# Reading the interface between a minibinder and a Rotaria PDZ protein

The target was a PDZ domain-containing protein from Rotaria, possibly just one domain of it. Its site comprised a groove between a strand and a helix, which held the binder's C-terminal tail, and a neighbouring surface facing the binder's helices.

Target sequence: MCQELPTFDYKDHWQEEEIVLERSSNDNDTSLGFRIAGGNDQPFVENFTSIIVIHITENGLVDRDGRLKLYDIILRVNGVDYSNIKHQTAVRILKMSRNIVQLLIRRLVPQLIEVIELKYSNGN

Starting 75-residue minibinder: MKMYEYAKEVADRAKGMSNEEIKEYLKSLDVDFKALAKALMDVLRISPAKGDNKRADAAIRLLLVLHGLEDGTDV

A model of the two together, with the target as the first chain:
């Protein structure tokens, strides 16, 4: 069957948000305090080439900031396109960022649930 | 259609499980894992809109474990 999983249709199902994180200039801990999976070389969904947040460290920088959420998809970091990036490249760029980390994220917000349920329930 | 309902039940059972518990649970299933993975994508898309974010979270974790990607990388 050649019907691949469709690329997420971000106009109908997704919200995009820009988040700006700041590290302390004296912070000896360079960790942002979250964990990522994915990348164009490690898909877990067919045709998924982006980076997804899979863990937020309790009391870490991201957790204290509060804006980044579990399972956010990272689309851009400090101007670098994350929508089609190798996993290790994504890790390196995030680890090498210092004081200001500007993230563009996409959050899954499905908007077609009633249509899908009507199809299954009513035989449409 | 049957696989979607099954995937929904699998995701509900996996709610709150650790990655190790999910690995054990998946080993107990007699199912086509490629078909399950495809159905879990539909569960992921539908469950948040129905207000069941925990099911959606479980679907993501199941997908990660099915692909061996549950460990990720700390940043």
């Amino acid at each position: 069957m050649c019907q691949e999983l469709p690329t997420f249709d971000y106009k109908d199902h997704w919200q995009e948000e820009e988040i700006v994180l700041e590290r302390s200039s004296n912070d000896n801990d360079t960790s942002l305090g979250f964990r990522i999976a994915g990348g164009n070389d490690q898909p877990f969904v067919e045709n998924f080439t982006s980076i997804i947040v899979i863990h937020i460290t309790e009391n870490g920088l991201v957790d204290r900031d509060g804006r980044l959420k579990l399972y956010d998809i990272i689309l851009r970091v400090n101007g670098v396109d994350y929508s089609n990036i190798k996993h290790q490249t994504a890790v390196r760029i995030l680890k090498m960022s210092r004081n200001i980390v500007q993230l563009l994220i996409r959050r899954l917000v499905p908007q077609l649930i009633e249509v899908i349920e009507l199809k299954y329930s009513n035989g449409n | 259609m049957k696989m979607y309902e099954y995937a929904k039940e699998v995701a509900d059972r996996a709610k709150g499980m650790s990655n190790e518990e999910i690995k054990e649970y998946l080993k107990s299933l007699d199912v086509d894992f490629k078909a399950l993975a495809k159905a879990l994508m539909d569960v992921l898309r539908i469950s948040p809109a129905k207000g069941d974010n925990k099911r959606a979270d479980a679907a993501i974790r199941l997908l990660l474990v099915l692909h061996g990607l549950e460990d990720g990388t700390d940043v």

All structures and outcomes here were computed, with no measured affinities behind them. Each candidate was made from, and compared with, the best design so far, called the reference. Swapped residues always belonged to the binder.

## The tail and helix 3

The first candidate was L63->I + T73->D. L63, in helix 4, had touched target F44 and V45, while tail residue T73 met target I36, H87 and V91. The pair ranked worse. In a shifted pose, D73 kept those contacts but I63 lost target V45, perhaps because isoleucine branches closer to the backbone.

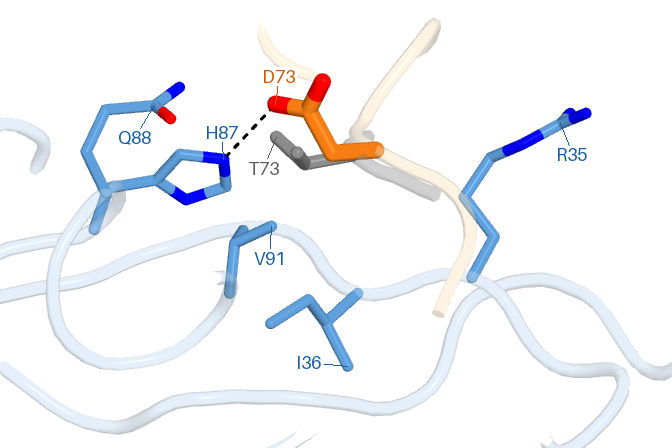
T73->D is shown near target I36, H87 and V91, with the old side chain gray, the new one orange and target residues blue. Dashes in these pictures mark polar contacts in a single prediction; only those that persist from model to model count as bonds in the text.

R45->W replaced a helix 3 arginine that had no consistent partner. It scored far above the start and became the reference. The binder repositioned, and W45 lay against target Y10, W14, F48, Y71, I73 and L108. This largely nonpolar pocket probably suited an aromatic ring better than a charge.

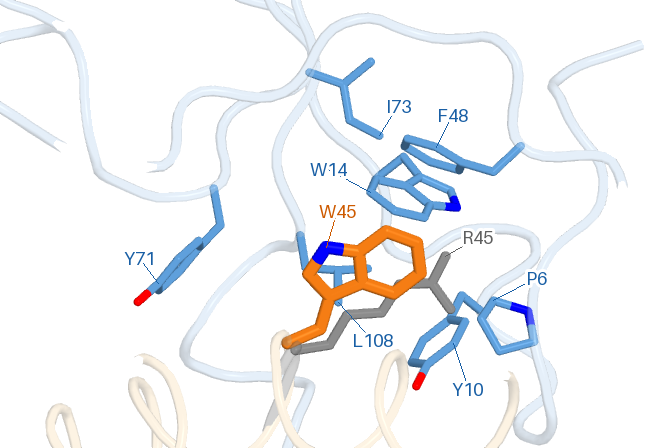
R45->W is shown among target Y10, W14, F48 and Y71, with the old binder overlaid on the new pose.

Next came I46->R + K50->I, also in helix 3. I46 had touched target F8 and I113, and K50 had formed a salt bridge with target E117. The candidate ranked worse. The pose moved, R46 retained only target F8, and I50 found no stable partner. Losing either the nonpolar contact or the charge pair could have been responsible.

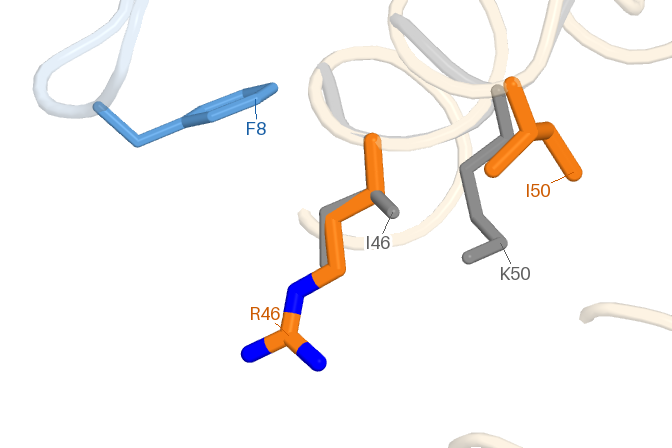
I46->R + K50->I is shown with target F8, the old binder overlaid on the new pose.

K2->T + M41->A changed a loop lysine without lasting contacts and a helix 3 methionine lying against target F44, V45 and F48. This scored above the reference, and both swaps were carried forward. T2 grazed target Y120, A41 kept only target V45, and binder K8 and K38 gained salt bridges to target E117 and E46, respectively. A smaller side chain may have let the helices settle differently, though neither swap was tested alone.

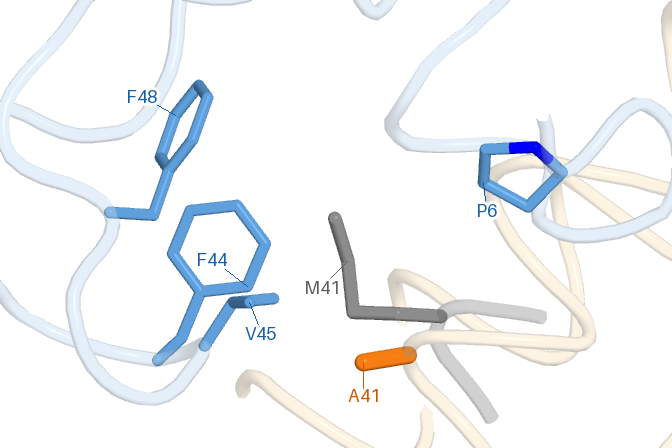
M41->A is shown beside target F44, V45 and F48.

## Helix 1 and the groove

Y4->N + K8->H altered helix 1, where Y4 had hydrogen-bonded to target E117 and touched target Y120, and K8 had paired with the same glutamate. It ranked worse. Neither replacement held a contact in the shifted pose, plausibly because both were too short.

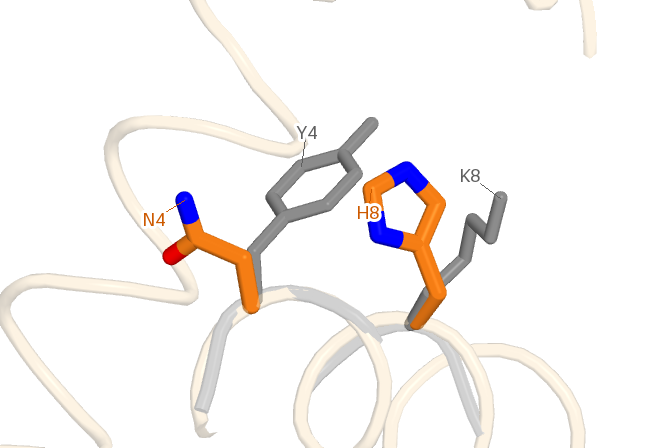
Y4->N + K8->H is shown with the old binder overlaid on the new pose.

L69->E + V75->N changed the tail. L69 had rested on target Q42 and F44, and the terminal V75 had nestled among target F34, I36, V91, L94 and K95. The result scored far below the reference. N75 still made backbone hydrogen bonds, but its packing shrank to target I36 and L94, while E69 lost target F44. Polar groups probably suited these greasy surfaces poorly.

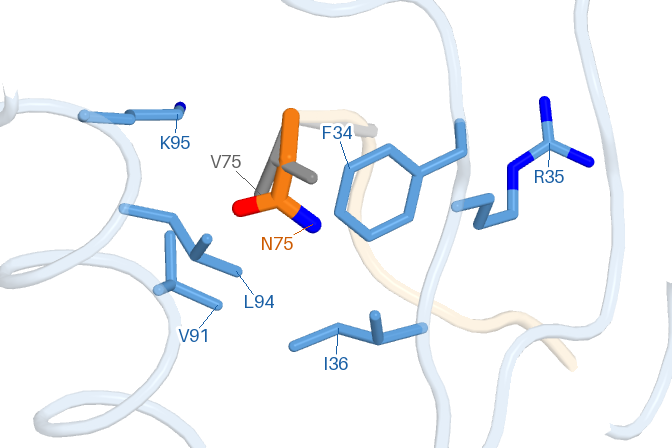
V75->N is shown among target F34, I36, V91 and L94.

In D42->V + T73->D, the helix 3 aspartate had hydrogen-bonded to target Y10 and touched target Y120, while T73 again met target I36, H87 and V91. The ranking was essentially unchanged, so the reference stayed. V42 lost target Y10, and D73 preserved the tail contacts. This tolerance suggested that L63->I had caused the first candidate's decline, although the background differed.

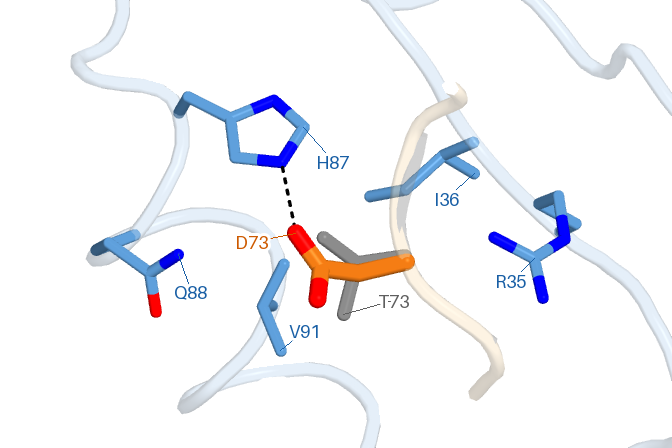
T73->D is shown beside target R35, I36, H87 and V91.

## Helices 3 and 4 and the adjoining loop

A56->L + L64->F enlarged helix 4 residues that had touched target Y71 and F44, respectively. The candidate ranked far worse. Both contacts survived and F64 also reached target A37, but helix 1 lost contacts with target E117 and S121. The local contacts did not explain the drop; extra bulk may have disturbed the wider fit.

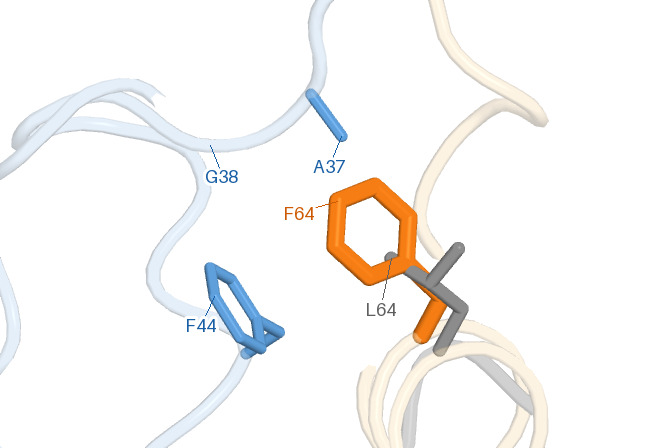
L64->F is shown near target A37, G38 and F44.

A49->W replaced a helix 3 alanine tucked against target L108, P110 and I113. It scored below the reference. W49 reached target F8 and Y10 but left target I113, and binder Y4, E5 and L44 each lost a contact. The large ring apparently fitted at the expense of other packing.

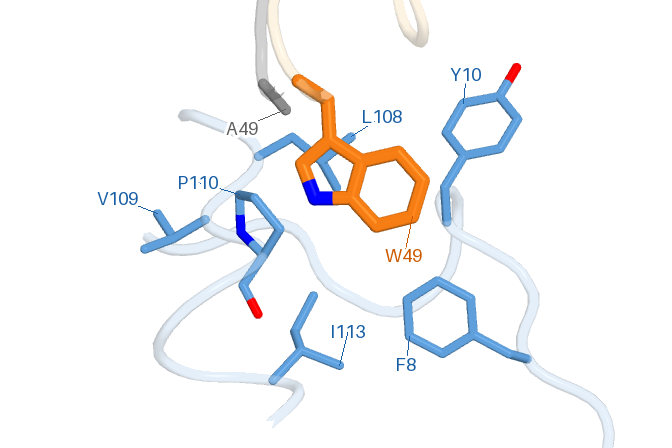
A49->W is shown among target F8, Y10, L108 and P110.

A49->S + L69->M changed that same alanine and the leucine on target Q42 and F44. Together they ranked far worse. S49 only brushed target P110, whereas M69 kept its partners and added target P43. Lost nonpolar packing at position 49 seemed the likelier cause, though the methionine could have contributed.

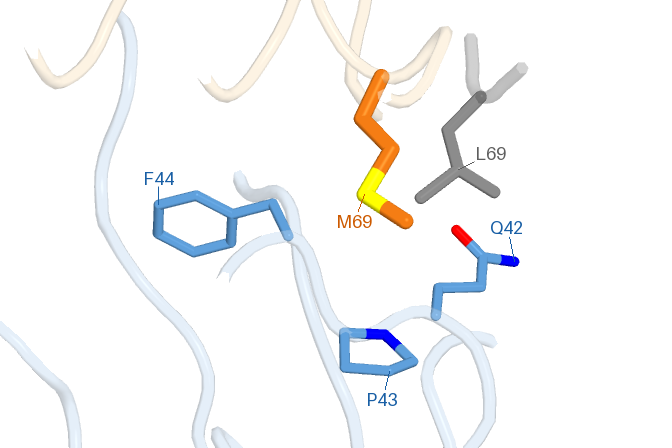
L69->M is shown against target Q42, P43 and F44.

With A49->K + L64->S, the alanine beside target L108, P110 and I113 changed along with the leucine on target F44. This scored far below the reference. No reliable bound arrangement emerged, so new contacts could not be assigned. Placing polar groups on both hydrophobic patches was a plausible cause.

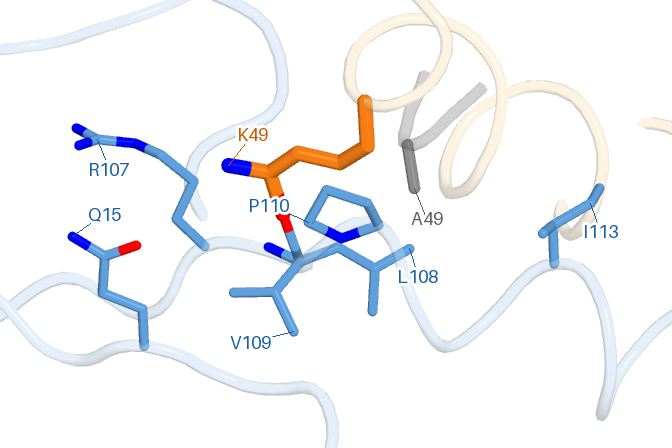
A49->K is shown with target L108, P110 and I113.

Before I46->E + L69->R, I46 had touched target Y10, I113 and E117, and L69 had touched target Q42 and F44. The candidate ranked far worse. E46 sat near target E117, suggesting charge repulsion. R69 hydrogen-bonded to the backbone of target Q42 and P43 but gave up target F44, possibly a poor trade.

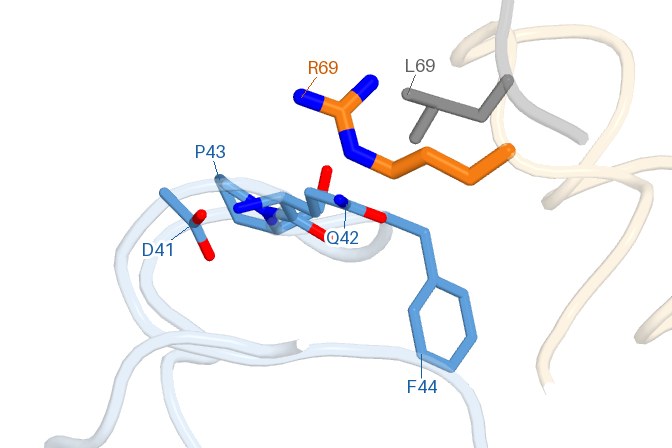
L69->R is shown beside target Q42, P43 and F44.

## The polar rim and aromatic patches

E5->N altered a helix 1 residue resting on target S121. It scored about level with the reference and was not kept. N5 scarcely reached that serine, suggesting that this peripheral contact mattered little.

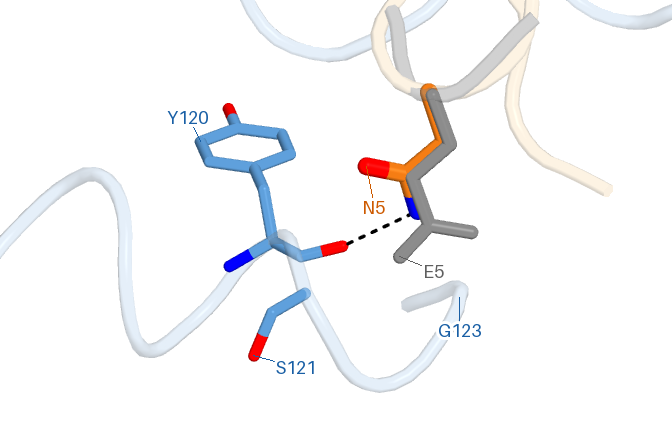
E5->N is shown near target Y120, S121 and G123.

N53->L + H67->L lay in helix 4. N53 had touched target Y71 and hydrogen-bonded to it through the backbone, while H67 had leaned on target F44. The pair ranked worse. Both leucines retained the packing, but that hydrogen bond disappeared, as did the salt bridge from binder K38 to target E46. Histidine's flat ring may have suited the phenylalanine better.

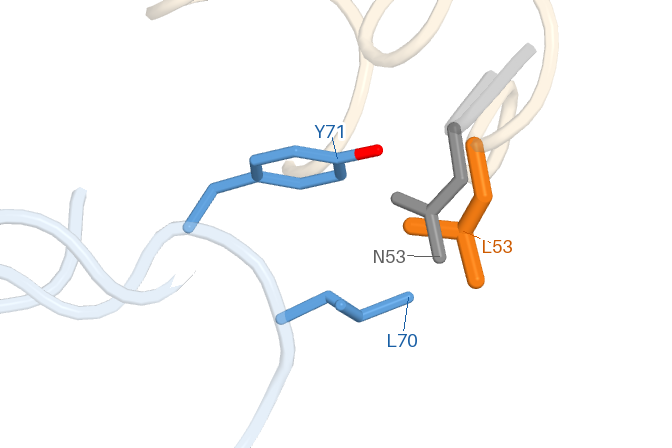
N53->L is shown beside target L70 and Y71.

W45->F shrank the ring that by then touched target Y10, W14, F48, I52 and I73. It ranked about the same, and tryptophan stayed. F45 held on to target W14, I52 and I73, so a smaller aromatic apparently filled enough of the pocket.

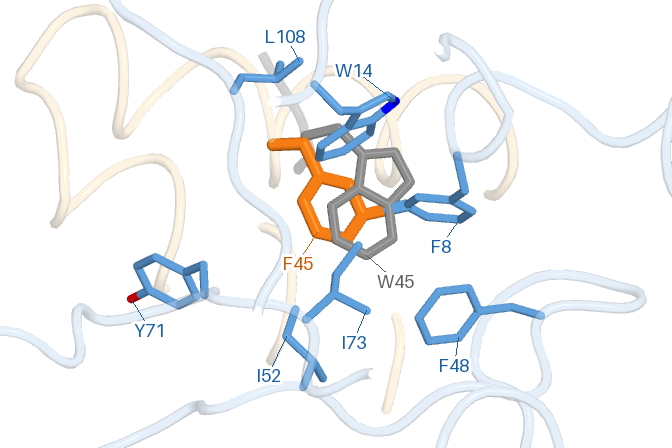
W45->F is shown among target W14, F48, I52 and I73.

K8->R + N53->L changed the lysine paired with target E117 and the asparagine on target Y71. Scoring roughly even with the reference, it was set aside. R8 preserved the salt bridge and L53 the packing. This pointed toward H67->L as the earlier liability, without isolating it.

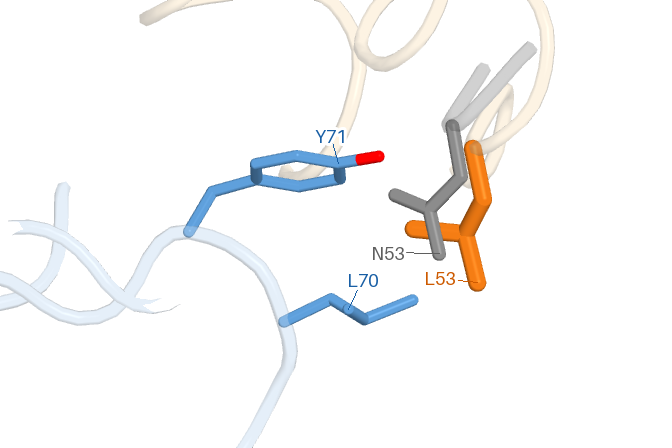
N53->L is shown with target L70 and Y71.

D57->K + D74->E spanned helix 4 and the tail. The backbone of D57 had hydrogen-bonded to target Y71, and D74 had formed a salt bridge with target R35. The candidate ranked better and became the reference. K57 lay along target Y71 and L108, while E74 hydrogen-bonded to target S31 and still touched target R35. The pose shifted, bringing binder P48 and N53 onto target L108 and drawing binder Y4 off its partners. Longer side chains may have reached more surface, but their contributions could not be separated.

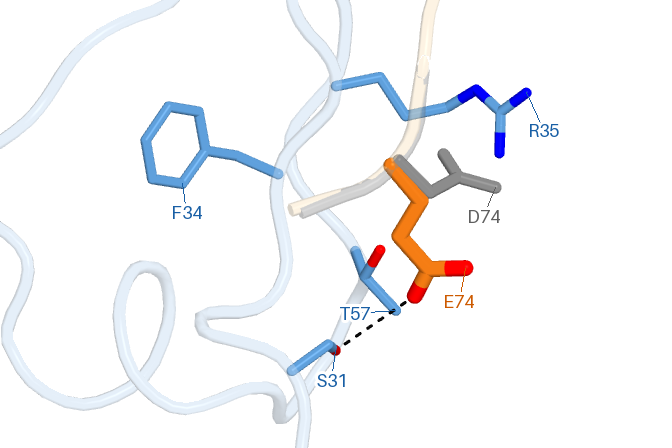
D74->E is shown near target S31, F34, R35 and T57.

## The whole interface

That candidate was the best overall, carrying K2->T + M41->A + R45->W + D57->K + D74->E. It ranked far better than the start, with a confidently predicted interface.

Final sequence: MTMYEYAKEVADRAKGMSNEEIKEYLKSLDVDFKALAKALADVLWISPAKGDNKRAKAAIRLLLVLHGLEDGTEV

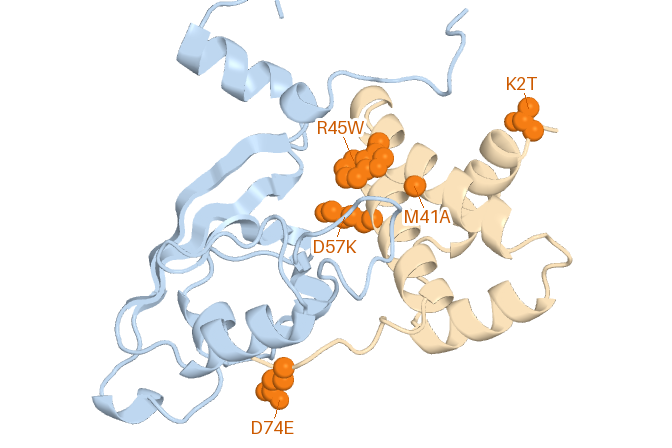
The final complex is shown with the target pale blue, the binder pale orange and side chains differing from the start as orange spheres.

The predictions favored a tail that paired its backbone with the groove and ended in nonpolar V75, together with an aromatic at binder position 45 facing target W14, where tryptophan and phenylalanine served similarly. They also favored a small nonpolar residue at binder position 49. On evidence from paired swaps, they preferred binder I46, binder L64, H67 and L69 around target F44, and binder K57 together with E74.

The changes to avoid were polar or charged replacements at binder positions 46, 49, 64, 69 and 75, and extra bulk at 49 or at 56 and 64 together.